# Mutating a nanobody against ribosomal protein bL21

The target is the bacterial large ribosomal subunit protein bL21.

Target sequence: MIFKGTIMLAVFENGSKQYKVSVGDLIKIDQIDSPEGSKISFDKILMAFDDKNTELNSTKLSKMKVTGTIKRHGKHKKISVIKFKRRKHYMRSHGHKQSFTEIKIESIK

Starting nanobody, numbered sequentially along the chain: QLQLVESGGGLVQAGGSMRLSCAASRNIADYSVGWHRQAPGKQRELVAKIYDGIYIYADSVKGRFTISRDNTKNTVYLQMNSLKVEDTAVYYCAARLGLYGERYWGQGTQVTVSS

In silico complex, binder last:
């Protein structure tokens, strides 16, 4: 089952964030409690474009998935020391907000 | 309190197919739901999980197993195709609300694949 046109770019939604991806990308998303090597697919596709830069319609989007492999889990580097105006809330709540899961995008179909 | 009841297990020949079902005692639309399995003498391992448009499969079952859910029936399914002897295990349904919620388990259903 091969999609006739090549999809060059997709935007998917996960955890109230949007991710713009192409096949081969290595992306970081909010951490998911699943082992490295697991296969992961996303079906909340917001937009996609083929190799002629034509946007796919919503019917085709509903049939698509972005698929990848979980490569590792980690933590982002800590944010630089910042004065506490707006950041006072930030300093009180932290650490695990830095956790991520790194995913290699393998297909958009 | 959420209760999960698995069904559909049994004996099947290698190369065959089987579908497991997991009925929940209440609405589970906001839960991460999935299947784990435990072979004798081994640790319980993730088989498949679905949450918020994300589908996760163990590498050993990708392409052969499909997880799905039917929100109108509060039921989670695992379609297992091209079964191998190595798939023999007790299969457990699991559900969890968010990252910090309590994880709930069913009692398990035995799947035995004979060659």
């Amino acid at each position: 089952m091969i999609f006739k046109g090549t999809i060059m770019l997709a935007v998917f939604e996960n955890g109230s964030k949007q991710y713009k991806v192409s096949v081969g990308d290595l992306i970081k998303i909010d951490q998911i409690d699943s082992p490295e090597g697991s296969k992961i697919s996303f079906d909340k596709i917001l937009m996609a474009f083929d190799d002629k830069n034509t946007e796919l319609n919503s019917t085709k989007l509903s049939k698509m998935k972005v698929t990848g492999t979980i490569k590792r889990h980690g933590k982002h580097k800590k944010i630089s020391v910042i004065k506490f105006k707006r950041r006072k809330h930030y300093m009180r709540s932290h650490g695990h907000k830095q956790s991520f899961t790194e995913i290699k995008i393998e297909s958009i179909k | 309190q959420l209760q999960l009841v698995e069904s559909g297990g049994g004996l099947v020949q290698a190369g065959g197919s089987m579908r497991l079902s997991c009925a929940a005692s209440r609405n589970i639309a906001d839960y991460s739901v999935g299947w784990h399995r435990q072979a004798p003498g081994k640790q319980r391992e993730l088989v498949a999980k679905i949450y918020d448009g994300i589908y996760i499969y163990a590498d050993s079952v990708k392409g052969r197993f499909t997880i799905s859910r039917d929100n109108t029936k509060n039921t989670v399914y695992l379609q297992m195709n091209s079964l191998k002897v190595e798939d023999t295990a007790v299969y457990y349904c699991a559900a969890r609300l968010g990252l910090y919620g309590e994880r709930y388990w069913g009692q398990g259903t035995q799947v035995t694949v004979s060659s």

All structures and binding effects described here are computed predictions, not measurements.

## Y55P, I56E and Y57F

What do Y55P, I56E and Y57F do to the binder's affinity?

Result: They lower predicted affinity, so the starting design remains the running best.

In the starting CDR2, Y55 and Y57 make backbone hydrogen bonds with target S41 and K39, while I56 rests against target S34 and I40. The mutant cannot be placed reliably. Proline lacks a backbone NH and glutamate brings charge to a nonpolar contact, but neither can be singled out.

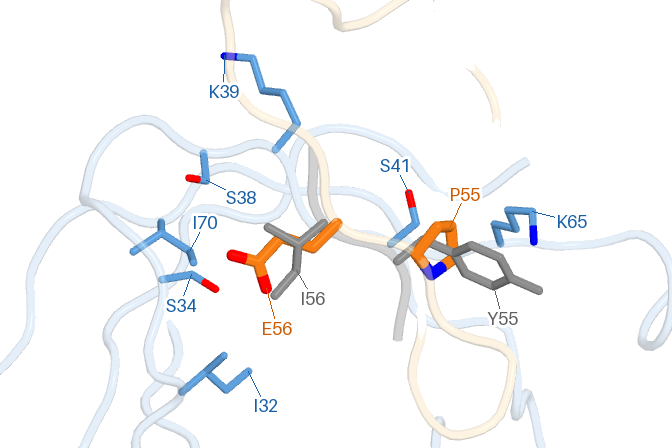
I56E and Y55P overlaid on the earlier pose near target S34, K39 and S41, with old side chains gray, new ones orange and target residues blue. Here and below, any dashes link polar atoms that lie close in one sampled model; only those that persist from model to model count as bonds in the text.

## Y55N

How does Y55N affect recognition of the target?

Result: Predicted recognition suffers.

Besides its backbone bond, binder Y55 lies against target D43 and hydrogen-bonds to it. Asparagine may be too short to do this, though there is no dependable pose to check.

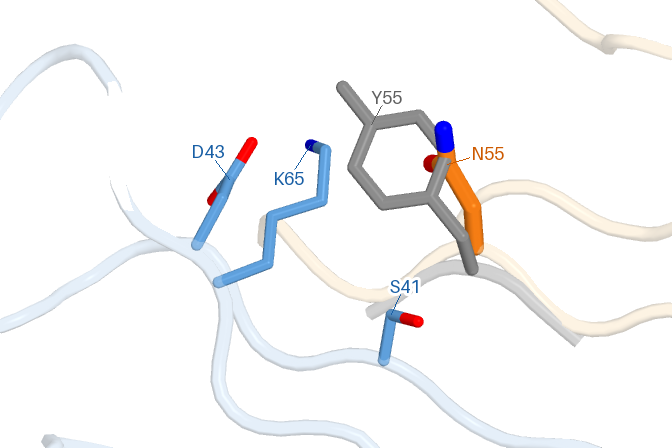
Y55N overlaid on the earlier pose near target S41, D43 and K65.

## S32D

Would S32D disrupt binding?

Result: Yes, predicted binding weakens.

Binder S32, in CDR1, has no consistent target contact, and the mutant's placement is uncertain, so contacts do not explain the loss.

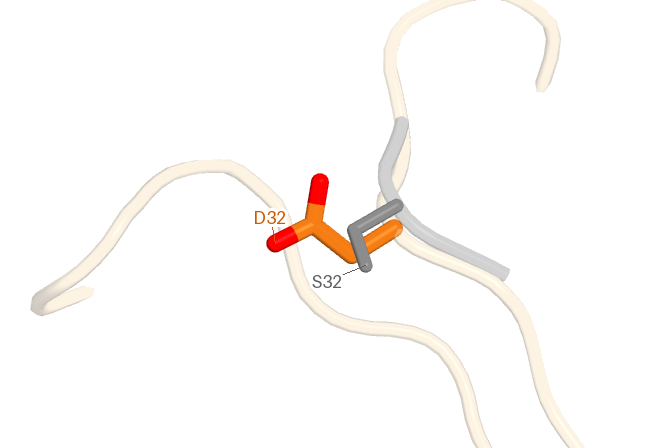
S32D, with no target residue near enough to draw.

## D52S, G53H and I54M

Would D52S, G53H and I54M be a step backward?

Result: No, a predicted step forward. This CDR2 mutant becomes the running best.

Binder S52 gives up the aspartate's salt bridge to target K44. H53 keeps glycine's backbone bond with target D43, adds another hydrogen bond to it, and lies against both D43 and K44. The flexible M54 retains target I40 and F42 and also reaches I32, while framework L46 now meets target S34. Fuller coverage may outweigh the lost salt bridge, but the mutations share the credit.

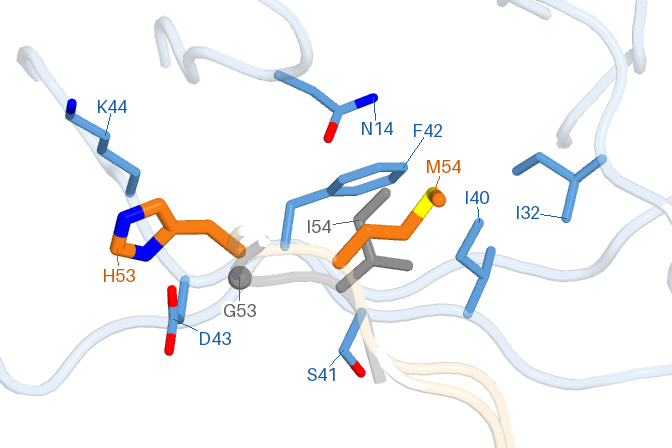
I54M and G53H near target I32, I40, F42, D43 and K44.

## I56T

Is binding preserved, improved or reduced following I56T?

Result: Predicted binding is greatly reduced.

Binder I56 sits against target I32, S34 and I40. The smaller, more polar threonine probably suits this largely hydrophobic patch poorly, although the mutant yields no reliable pose.

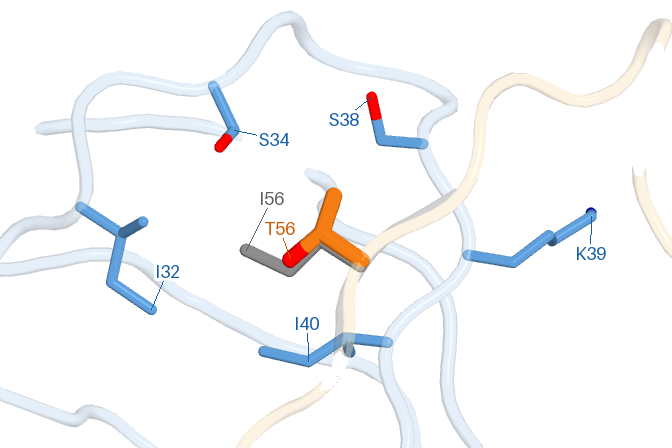
I56T overlaid on the earlier pose near target I32, S34 and I40.

## K49N and E102R

What do K49N and E102R do to affinity?

Result: They raise predicted affinity, and both join the running best.

In CDR2, K49 hydrogen-bonds to target S34 and the backbone of D33, whereas N49 has no lasting contact. Neither glutamate nor arginine at CDR3 position 102 engages the target consistently. The contacts do not account for the gain.

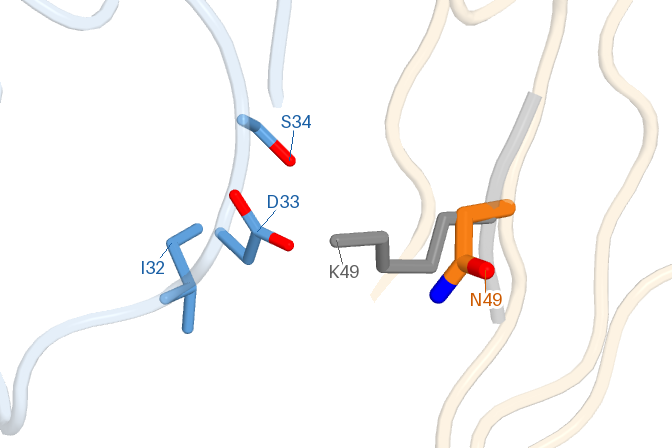
K49N near target I32, D33 and S34.

## Y55Q

What is the effect of Y55Q on recognition?

Result: Predicted recognition looks essentially the same, and the running best keeps Y55.

Binder Q55 no longer packs against target D43, but keeps the hydrogen bond to it and the backbone bond with target S41, and adds another bond to S41. A ring seems dispensable if the polar side chain is long enough, which also fits the asparagine result.

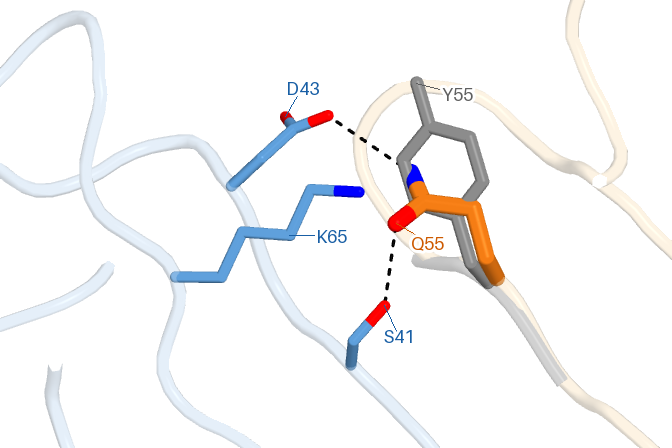
Y55Q near target S41, D43 and K65.

## Y55W, Y57R and Y100I

Would Y55W, Y57R and Y100I disrupt binding?

Result: Yes, modelled binding weakens.

Binder W55 keeps its hydrogen bonds and leans on target S41 and K65. In CDR3, I100 trades a glancing contact with target Q31 for packing against K75. Binder R57 loses the backbone bond with target K39, perhaps through charge repulsion. The binder also shifts, loosening the hold of its H53 on target D43, so no single cause stands out.

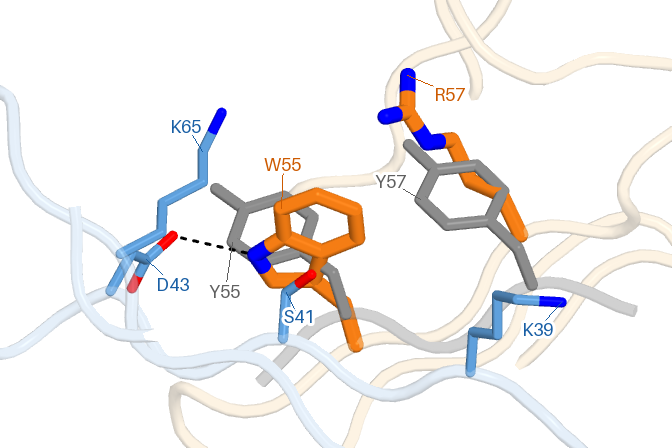
Y55W and Y57R near target K39, S41, D43 and K65.

## R103S

Would R103S set this binder back?

Result: Yes, predicted binding worsens sharply.

R103, in CDR3, forms a salt bridge with target D33 that short, neutral serine cannot replace. Binder L99 also loses contact with target I32. The charge pair may help anchor CDR3.

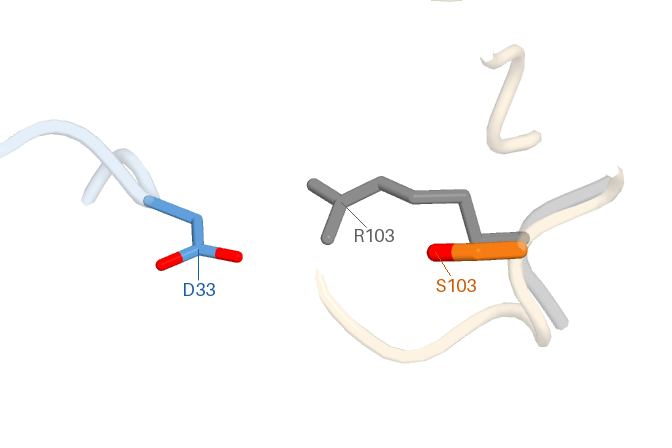
R103S near target D33.

## Y57W

Does Y57W preserve, improve or reduce binding?

Result: Predicted binding improves, and W57 joins the running best.

Binder W57 keeps tyrosine's backbone bond with target K39 and spreads across target K39, I40, S41 and T67. The larger ring's coverage of these strands probably outweighs the packing lost between binder L46 and target S34, and between binder Y55 and target D43.

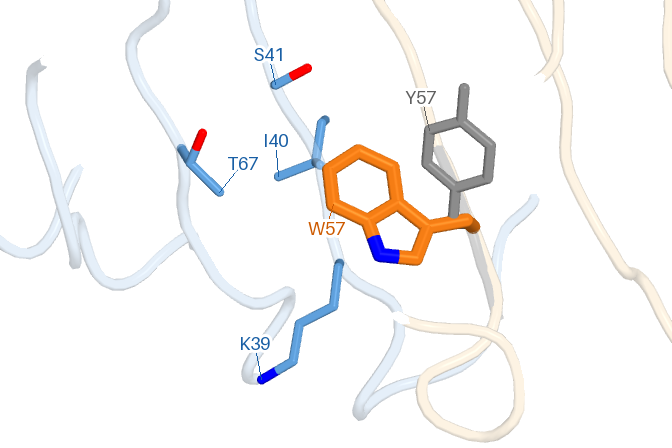
Y57W near target K39, I40, S41 and T67.

## I56T and R96H

What do I56T and R96H do to affinity?

Result: They lower predicted affinity.

Binder T56 hydrogen-bonds to target S34 and still touches I40, but no longer reaches I32. In CDR3, R96 has a salt bridge with target D33, which H96 only grazes. The earlier I56T mutant suggests that threonine contributes to the loss, while histidine's share is unknown.

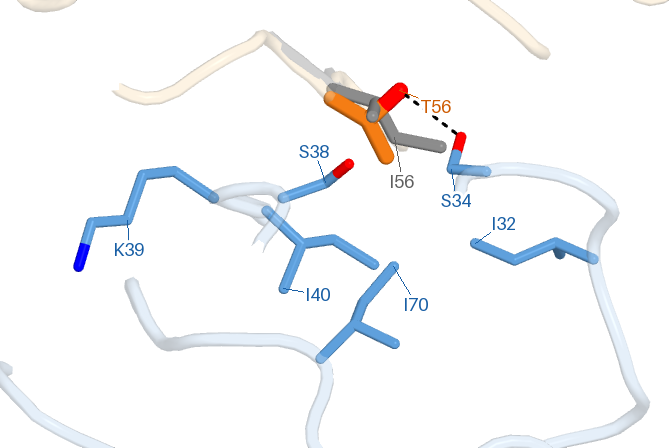
I56T near target I32, S34 and I40.

## H53Y

How does H53Y change the binder's recognition of the target?

Result: Recognition is predicted to suffer.

Binder Y53 keeps the backbone bond with target D43 and still lies against D43 and K44. However, histidine's additional hydrogen bond to D43 disappears, as does the one from binder Y55. These polar contacts seem to matter more here than ring size.

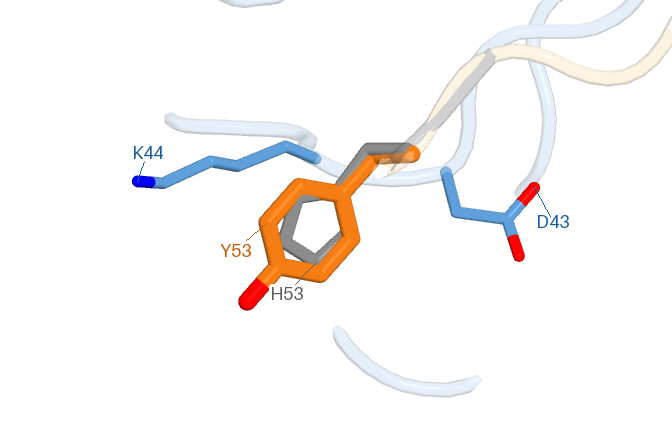
H53Y near target D43 and K44.

## W57V

Would W57V disrupt binding?

Result: Yes, predicted binding is severely disrupted.

Binder V57 only brushes target K39, losing both the backbone bond and tryptophan's broad packing. The binder shifts, and its H53 and Y55 lose hydrogen bonds to target D43. New bonds from binder S32 and N49 to the backbone of target D33 apparently cannot compensate.

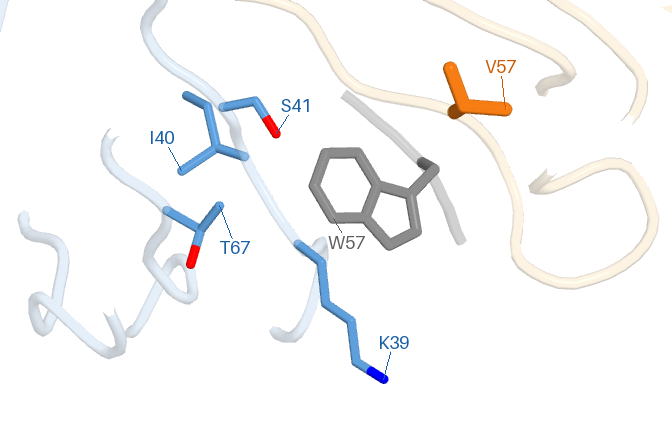
W57V near target K39, I40, S41 and T67.

## Y51R and W57Y

Would Y51R with W57Y be a step backward?

Result: Yes, computed binding is much worse.

In CDR2, Y51 has no stable contact and R51 merely skims target I32, which binder L99 stops touching. Binder Y57 retains the backbone bond but not tryptophan's packing. Undoing that earlier gain probably explains part of the drop, and R51 may add to it.

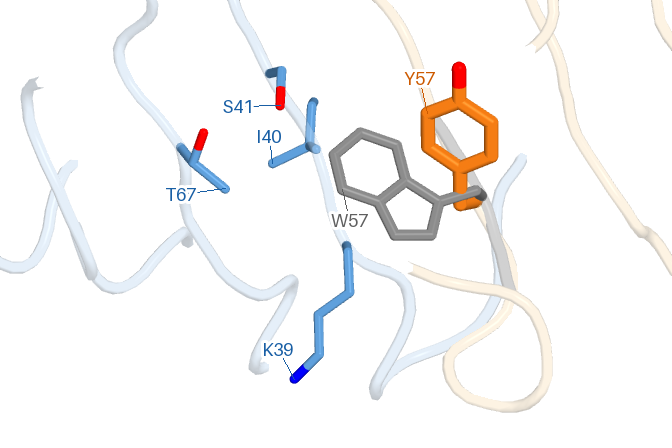
W57Y near target K39, I40, S41 and T67.

## H53Y and W57Y

Is binding preserved, improved or reduced following H53Y and W57Y?

Result: Predicted binding is greatly reduced.

Binder Y53 loses the extra hydrogen bond and packing with target D43, and Y57 again lacks tryptophan's coverage. New hydrogen bonds from binder Y53 and M54 to target N14 do not appear to offset this. Each tyrosine is less favorable on its own, so their costs plausibly accumulate.

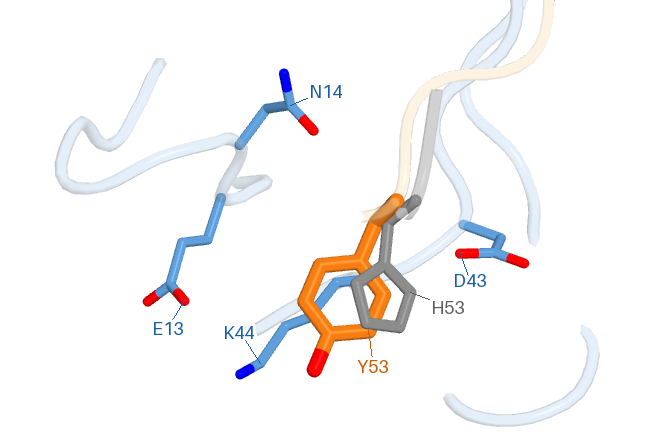
H53Y near target N14, D43 and K44.

## W57D

What does W57D do to affinity?

Result: It lowers predicted affinity steeply.

Binder D57 keeps the backbone bond with target K39 but forms no salt bridge to it. Tryptophan's packing vanishes, and framework K62 no longer rests on target K39. This position appears to reward broad contact more than opposite charge.

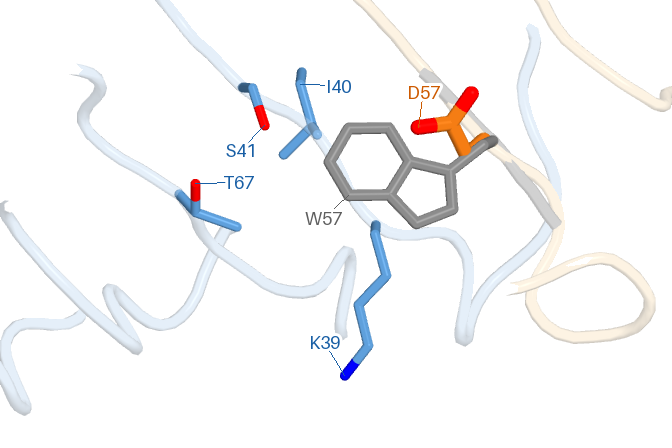
W57D near target K39, I40, S41 and T67.

## What the target wants from a binder

The best design overall carries K49N, D52S, G53H, I54M, Y57W and E102R. It is predicted to bind far better than the start, with a confidently modelled interface.

Final sequence: QLQLVESGGGLVQAGGSMRLSCAASRNIADYSVGWHRQAPGKQRELVANIYSHMYIWADSVKGRFTISRDNTKNTVYLQMNSLKVEDTAVYYCAARLGLYGRRYWGQGTQVTVSS

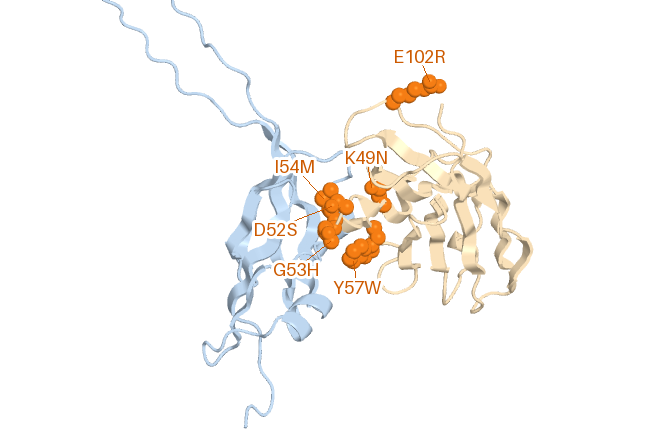
The final complex, with the target pale blue, the binder pale orange and side chains that differ from the start as orange spheres.

The predictions favor a CDR2 whose backbone pairs with target D43, S41 and K39 through binder positions 53, 55 and 57. Along it, they favor histidine at 53, a long hydrogen-bonding residue such as tyrosine or glutamine at 55, and tryptophan at 57. Between these, hydrophobic M54 and I56 cover the patch formed by target I32, I40 and F42.

Charge pairs complete the modelled interface: binder R96 and R103 meet target D33, and framework D59 meets target K39. Of these, only R103 is tested alone. K49N and E102R are favored only as a pair, and D52S and I54M only alongside G53H.

The predictions argue against shrinking binder position 57, placing a polar residue at 56, or removing the arginine at 103. They also disfavor asparagine at 55, tyrosine at 53 and aspartate at 32.